Student: The target is a cytoplasmic protein from an unclassified Candidatus Omnitrophota bacterium: MIQDHTRHIGILTVSLHIPSAQSLKMKRSVLKSLKDRIRSKYNVSIAELDGQDKWQVAVLGVVMINADNRYLDGCLNDVLSFVENSNEAILCDHKIEFC

The starting design is a 92-residue minibinder: PPDLTPREVRALVRREAREFKRENRRALRRARRRGEPVEVEREGDVGRGVSYRIAVEGPPDSPVFSYSVKDPEIQNPRLYRLVRLTLPRGLQ

A model of the two together, with the target as the first chain:
């Protein structure tokens, strides 16, 4: 019989504005830097979900699994703070879900 | 009263979300016992077009808890720039 374990999935969706982007190539460079730095600090999966054809708009998805929802909430909000402190991207909308 | 900064909005919404979860805990347990889907939510405005939504939705065995913030001033660079030009400096 499979034993039940506490398991939660946290999902952060964030929309970004990148006012300095003058090309899709420049936007991708900014996003790559952000994603790489976030992955180096947190055990998360990150992907661009929307806005691939726009110079100054991006939507990123971040997902994390853990036994503790407070830990998920803290980590995903740390990712938000990391983005807010970026000089090249502005945090617009965000949503956090716990499953 | 002065407008909240984006960081202050996020802190407010996180606090509201925790309170919402506590307030609905009994109702969520009742829905699970009765096999009823969950659909409870709270919405609010914090000024200047910034809004938030907190929700618990889904089947009784696996409802999803979520909270979100929308800030149209930041998403619309023309509106954002216009707002900064028309407000006193202490309100930006």
């Amino acid at each position: 019989m499979i034993q039940d374990h506490t398991r939660h999935i946290g999902i952060l969706t964030v929309s970004l504005h990148i006012p300095s982007a003058q090309s899709l190539k420049m936007k991708r460079s900014v996003l790559k830097s952000l994603k790489d730095r976030i992955r180096s600090k947190y055990n998360v999966s990150i992907a661009e979900l929307d806005g691939q054809d726009k110079w100054q708009v991006a939507v990123l998805g971040v997902v994390m699994i853990n036994a503790d929802n407070r830990y998920l909430d803290g980590c995903l909000n740390d990712v938000l703070s990391f983005v807010e402190n970026s000089n090249e991207a502005i945090l617009c909308d965000h949503k956090i879900e716990f499953c | 009263p002065p407008d909240l900064t984006p960081r202050e909005v996020r802190a407010l919404v996180r606090r509201e979300a925790r309170e919402f979860k506590r307030e609905n805990r009994r109702a969520l347990r009742r829905a699970r016992r009765r096999g009823e889907p969950v659909e409870v939510e709270r919405e609010g405005d914090v000024g200047r077009g910034v809004s938030y939504r907190i929700a618990v939705e889904g089947p009784p065995d696996s409802p999803v808890f979520s909270y979100s913030v929308k800030d149209p001033e930041i998403q619309n660079p023309r509106l954002y720039r216009l707002v900064r030009l028309t407000l006193p400096r202490g309100l930006q």

How does it sit on the target?

Tutor: Its third strand pairs with a target strand: binder Phe65, Tyr67 and Val69 make backbone hydrogen bonds with target Phe98, Ile96 and His94. The following loop lies near target Ile90, Cys92 and Asp93. From the binder's first helix, Arg10 and Arg14 form salt bridges with Glu84 and Asp73 on a target helix. However plausible, all these structures and binding effects are computed, not measured.

Student: Does D71N give the binder better affinity than it has at the start?

Tutor: Yes, better predicted affinity. Binder Asp71 makes a backbone hydrogen bond to target Asp93. Asparagine keeps it and, as the pose shifts, also pairs with the backbone of target Cys92. Removing a negative charge beside Asp93 may let the loop settle closer. This mutant becomes the incumbent, the design to build on and compare against.

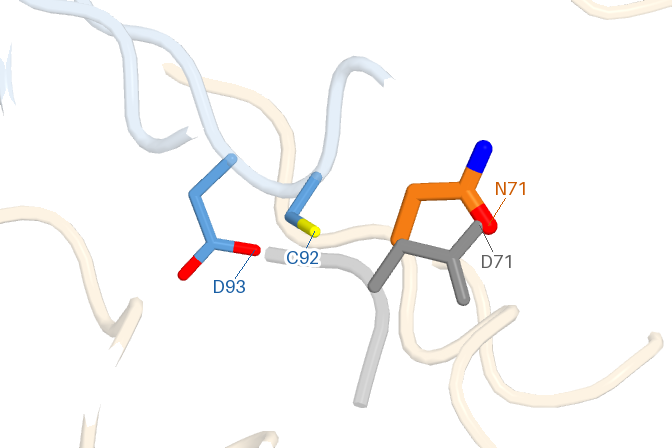
D71N near target Cys92 and Asp93, with the old side chain gray, the new one orange and target residues blue. Each close-up shows one of several predicted models, with close polar atoms joined by dashes; the text counts only contacts that most of the models share.

Student: Suppose someone swaps in V64R and E73Q. Is that an upgrade?

Tutor: No, the prediction is more of a wash. Binder Val64 rests against target Glu97 and Cys99; arginine stays against Cys99 and forms a salt bridge with Glu97. Binder residue 73 loses its faint touch on target Ile90. The new charge pair brings no evident net gain, and neither substitution is kept.

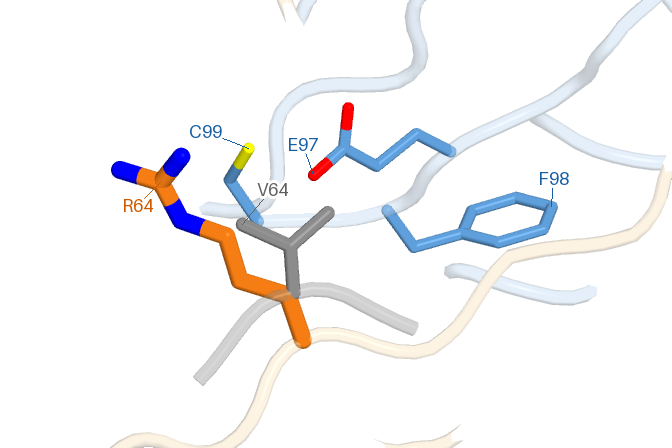
V64R beside target Glu97, Phe98 and Cys99.

Student: Would a mutant with K70S, N71D and L85R bind more weakly than the incumbent, or more strongly?

Tutor: Far more weakly, by prediction, and it has no reliable pose. It shortens binder Lys70, which lies against target Asp93, and alters binder Leu85, which has no stable contact. It also reverses the helpful D71N, a reasonable suspect, though the effects cannot be separated.

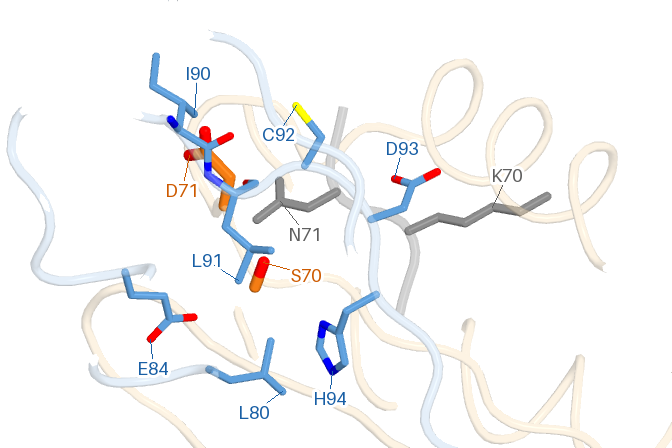
N71D and K70S laid onto the earlier pose, with target residues including Cys92, Asp93 and His94.

Student: Are E23A, P60A and I74G together bad news for binding?

Tutor: No, they are predicted to be good news. Binder positions 23 and 60 make no lasting target contact before or after. Binder Ile74 presses against target His17 and Cys92, whereas glycine only brushes Ile90, Leu91 and Cys92 in a shifted pose. A smaller, more flexible loop may seat better, but no substitution can take sole credit. All three are carried forward.

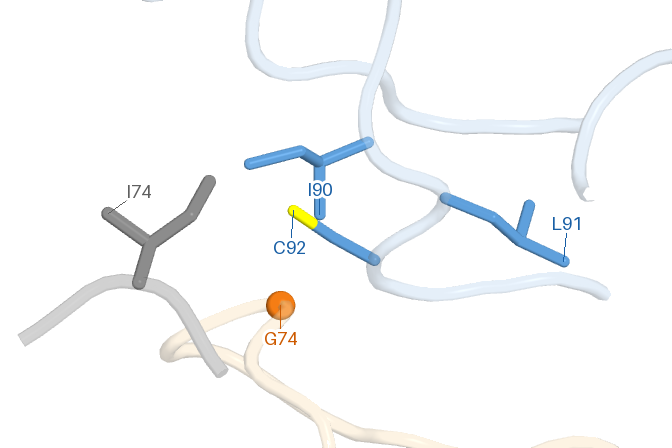
I74G near target Ile90, Leu91 and Cys92, with the old binder laid onto the new pose.

Student: Is binding lower or higher after K70N?

Tutor: Neither; computed binding is essentially the same. Binder Lys70 lies against target Asp93, and asparagine keeps that contact while adding a hydrogen bond. The bond may merely compensate for losing a positive charge near an acid. Lys70 stays.

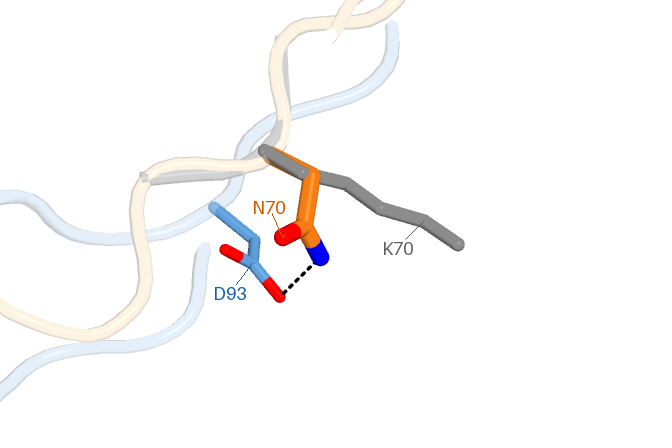
K70N beside target Asp93.

Student: Do V64R and P88A give better affinity than the incumbent has?

Tutor: Yes, better modelled affinity, and both are kept. Binder Arg64 gives up valine's packing on target Glu97 and Cys99, only grazing Phe98 and Cys99, while binder Ala88 comes lightly against target Asp73 and Asn77. The pose shifts: binder Tyr67 gains packing on target Asp73, binder Asn71 gains bonds to the backbone of target Leu91 and Cys92, and binder Arg10 releases target Asn77, Leu80 and Ser81. Removing proline may relax the binder's second helix, though P88A is not tested alone.

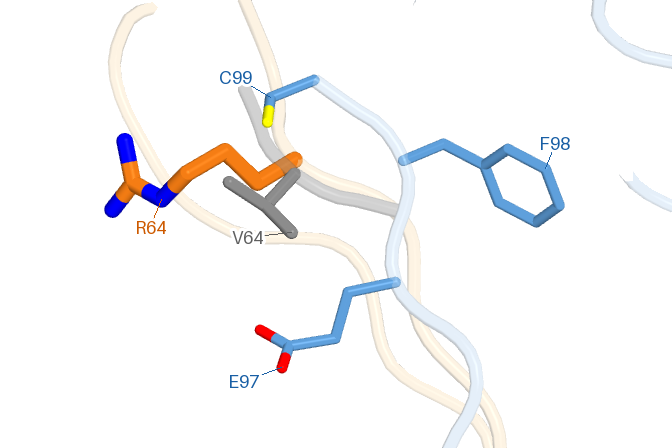
V64R with target Glu97, Phe98 and Cys99.

Student: Suppose N71L and G74M go in. Would that be an upgrade?

Tutor: No, a large predicted downgrade, with no dependable pose. Leucine's side chain cannot make the hydrogen bond from binder Asn71 to the backbone of target Leu91. Methionine puts bulk back where binder Gly74 skims target Ile90 through Cys92. Either could unsettle the loop.

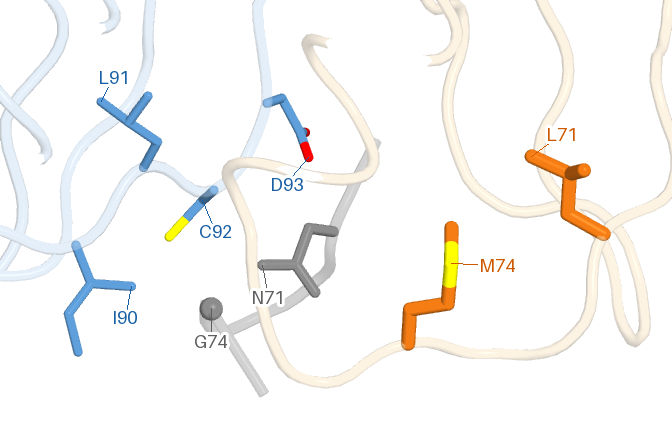
N71L and G74M laid onto the earlier pose, near target Ile90, Leu91, Cys92 and Asp93.

Student: Would E73Q alone make binding weaker or stronger?

Tutor: Probably neither; the predictions are roughly equal. Glutamate and glutamine both just graze target His17 and Cys92, so this loop charge seems to matter little. Binder Tyr67 also loses its packing on target Asp73, without evident cost. The incumbent stands.

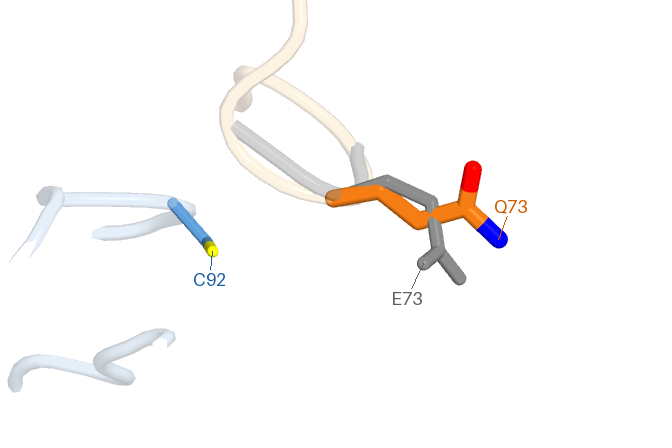
E73Q near target Cys92.

Student: Is Y80R bad news for binding?

Tutor: Yes, very bad news in the prediction. Tyr80, on the binder's second helix, lies against target Leu91 and His94 and hydrogen-bonds to that histidine. Arginine finds no stable contact. The pose shifts, and although binder Arg10 regains its hold on the target helix, binder Asn71 loses its bond to target Leu91 and its packing on Cys92. The ring appears to help seat the interface.

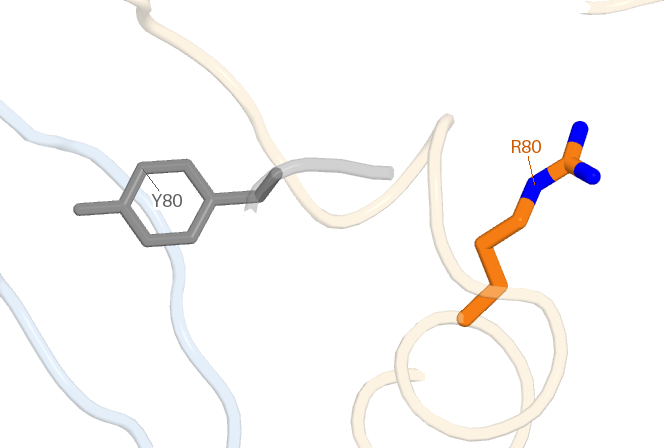
Y80R with the old binder laid onto the new pose and no target residue close enough to draw.

Student: Is binding lower or higher after N71I and A88Y?

Tutor: Much lower, as computed. Binder Ile71 keeps the backbone bonds with target Cys92 and Asp93 but loses the bond to Leu91. Binder Tyr88 packs against target Asp73 and Asn77, which alanine hardly reaches, yet binder Tyr80 stops packing on target His94. The added contact apparently cannot repay those losses.

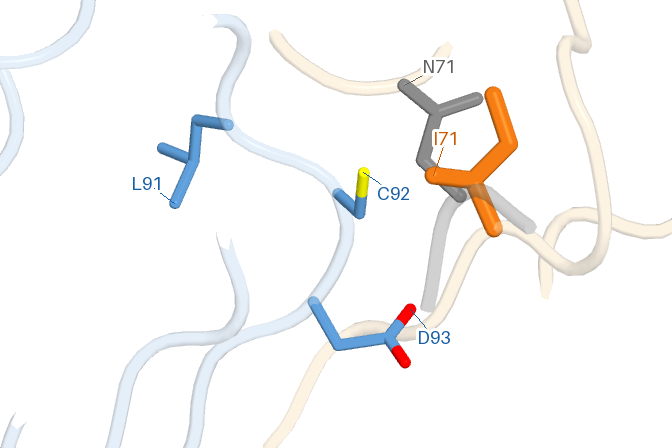
N71I beside target Leu91, Cys92 and Asp93.

Student: Do R64L and P72K improve on the incumbent's affinity?

Tutor: No, predicted affinity is far poorer, and no trustworthy pose emerges. Binder Arg64 only brushes target Phe98 and Cys99, as binder Pro72 does target Asp93, so the contacts do not explain it. Proline may hold the loop in a useful shape.

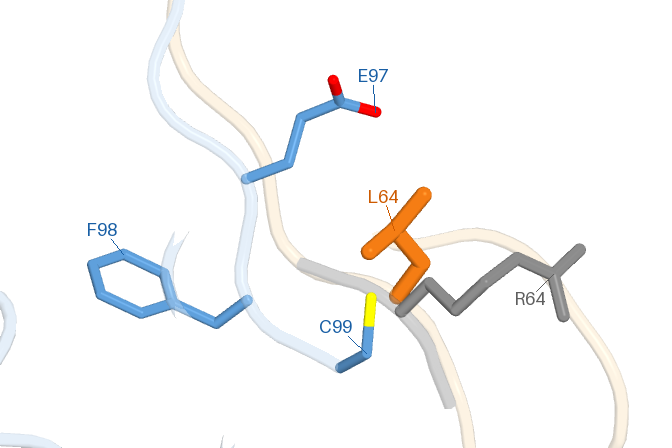
R64L near target Glu97, Phe98 and Cys99.

Student: Suppose someone swaps in Y67R and E73G. An upgrade?

Tutor: No, a severe downgrade is expected, with the binder's placement uncertain. Binder Tyr67 spans the target's helix and strand, hydrogen-bonding to Asp73 and Asn77 while lying against Ile96. Arginine might suit Asp73 by charge, but it lacks that ring. Glycine at binder position 73 may also loosen the loop, so the blame remains open.

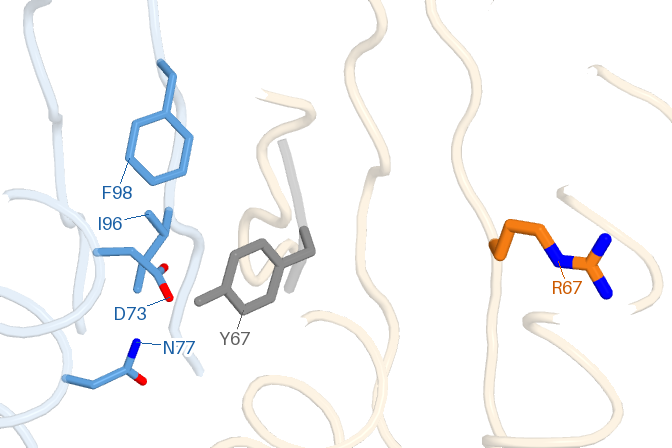
Y67R laid onto the earlier pose, with target Asp73, Asn77, Ile96 and Phe98.

Student: Would the F65L mutant bind more weakly or more strongly?

Tutor: Probably neither; it is modelled as roughly equal. Like binder Phe65, leucine pairs with the backbone of target Phe98 and packs against that residue. A nonaromatic hydrophobic side chain seems sufficient, though the incumbent keeps Phe65.

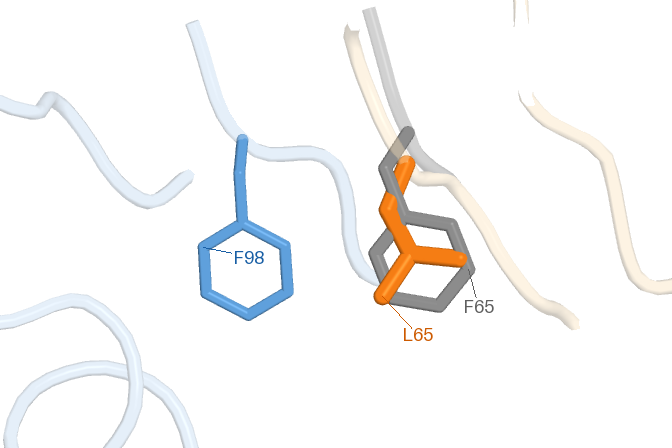
F65L beside target Phe98.

Student: Is F65L combined with P72H and R84L bad news?

Tutor: Yes, predicted binding is far worse, with no convincing pose. F65L is tolerated alone, which points toward the other substitutions. Binder Arg84 forms a salt bridge with target Glu84, hydrogen-bonds to Ser81 and the Asn77 backbone, and lies against Leu80 and His94. Leucine cannot supply those polar bonds, though losing binder Pro72 may also contribute.

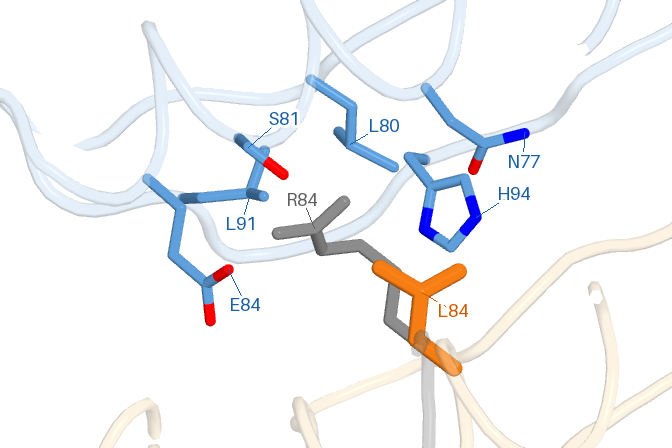
R84L among target Asn77, Leu80, Ser81, Glu84, Leu91 and His94.

Student: Is binding lower or higher after N71Y and Q92E?

Tutor: Much lower, by prediction. Binder Tyr71 still touches target Cys92 but loses asparagine's hydrogen bonds to it and to Leu91. Binder residue 92 loses light contact with target Arg70 and Asp73. In the shifted pose, binder Arg7 reaches target Glu84 and Asn85, but binder Tyr80 loses its packing on target Leu91 and its bond to His94. A bulky residue 71 may displace its neighbours.

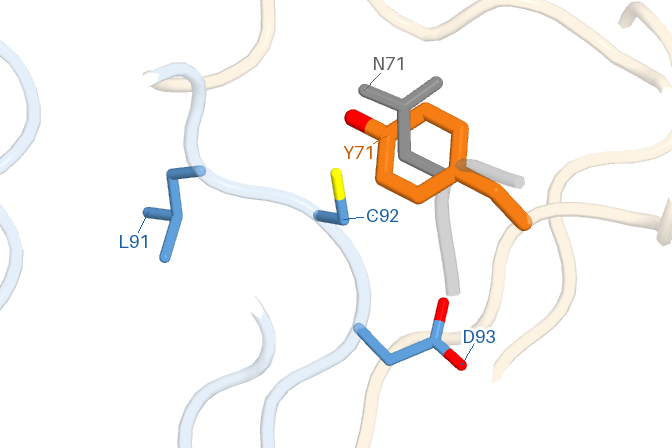
N71Y near target Leu91, Cys92 and Asp93.

Student: Do S68E, K70N and N71W give better affinity?

Tutor: No, far poorer computed affinity. Binder residues 68 and 70 still rest on target Lys95 and Asp93, and K70N is neutral in an earlier mutant. Binder Trp71 spreads over target Ile90, Leu91 and Cys92 but lacks the hydrogen bond to Leu91, while binder Tyr80 loses its packing on target His94. Broader coverage seems a poor exchange for asparagine's fit, though S68E is not cleared.

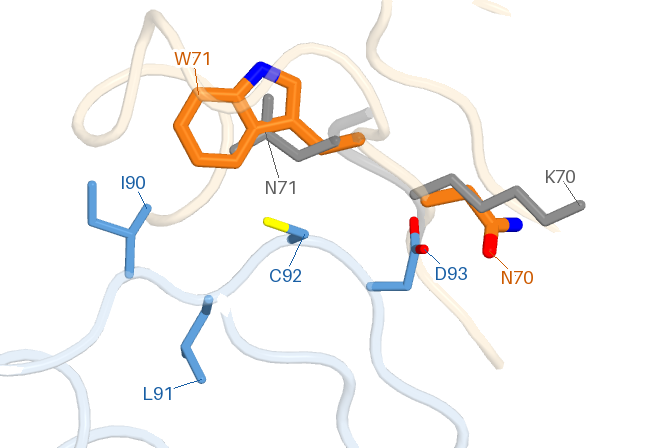
N71W and K70N with target Ile90, Leu91, Cys92 and Asp93.

Student: Would swapping in Y67W, K70I and Y80N be an upgrade?

Tutor: No, a predicted downgrade. Binder Trp67 packs against target His94 and Ile96 but loses tyrosine's bonds to Asp73 and Asn77. Binder Ile70 still meets target Asp93. Binder Asn80 trades the ring's contacts for bonds to the backbone of target Leu91 and Cys92, while binder Asn71 loses its own bonds there. Either tyrosine's removal could be responsible.

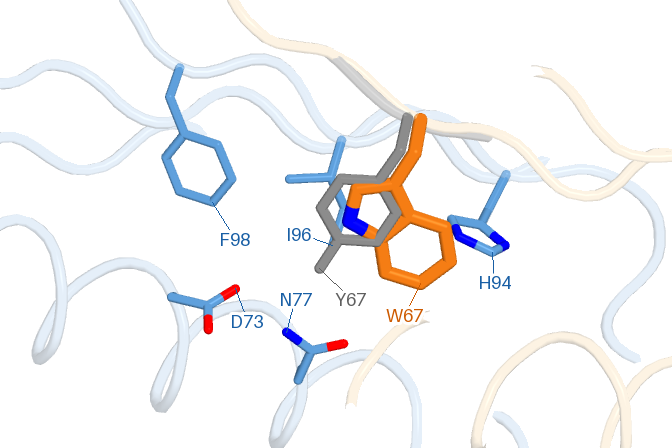
Y67W among target Asp73, Asn77, His94, Ile96 and Phe98.

Student: Would the Y80F mutant bind more weakly or more strongly?

Tutor: Probably neither; expected binding is roughly equal. Phenylalanine loses the hydrogen bond to target His94 but still packs against it and Leu91. Binder Val69 and Arg84 gain bonds to target His94 and Asn77, respectively. Together with Y80R, this suggests the ring matters more than its hydroxyl. Tyr80 stays.

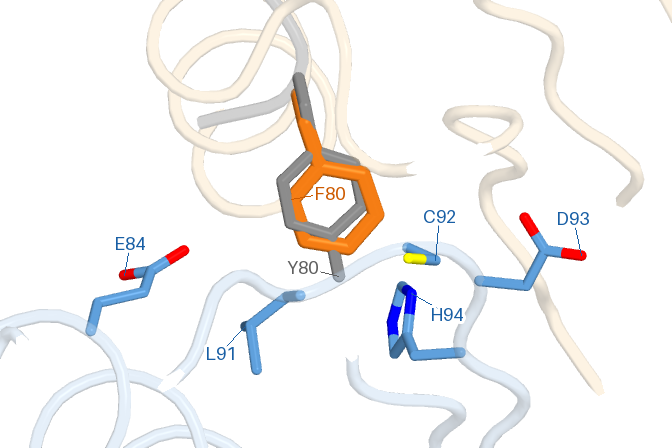
Y80F with target Glu84, Leu91, Cys92, Asp93 and His94.

Student: Which design is best overall?

Tutor: The incumbent carrying E23A, P60A, V64R, D71N, I74G and P88A: PPDLTPREVRALVRREAREFKRANRRALRRARRRGEPVEVEREGDVGRGVSYRIAVEGPADSPRFSYSVKNPEGQNPRLYRLVRLTLARGLQ

It is predicted to bind far better than the starting design, and its interface is modelled with confidence.

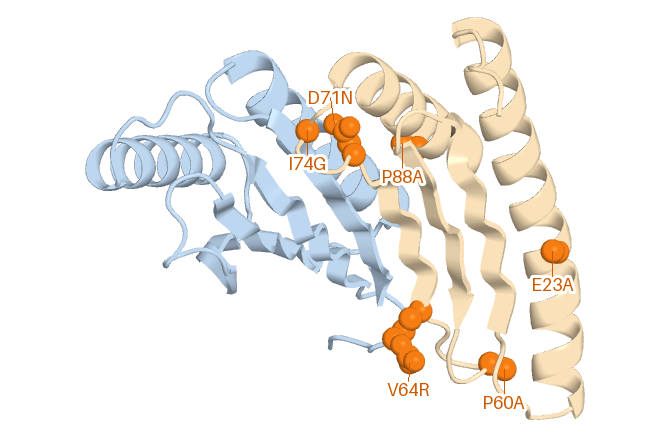
The final complex, with the target pale blue, the binder pale orange and side chains that differ from the start as orange spheres.

Student: What does this target want from a binder?

Tutor: The predictions favor a strand whose positions 65, 67 and 69 pair with target Phe98, Ile96 and His94. Binder position 65 accepts phenylalanine or leucine, while tyrosine at 67 also reaches target Asp73 and Asn77. At binder position 71, they favor neutral asparagine, bonding to the backbone of target Leu91 and Cys92. On the binder's second helix, they favor an aromatic ring at 80 against target Leu91 and His94, with binder Arg81 and Arg84 meeting target Glu84.

In the binder, they argue against aspartate at 71 and arginine at 80. Less certainly, because those substitutions come in combinations, they discourage hydrophobic or bulky residues at 71 and replacing Tyr67, Pro72 or Arg84.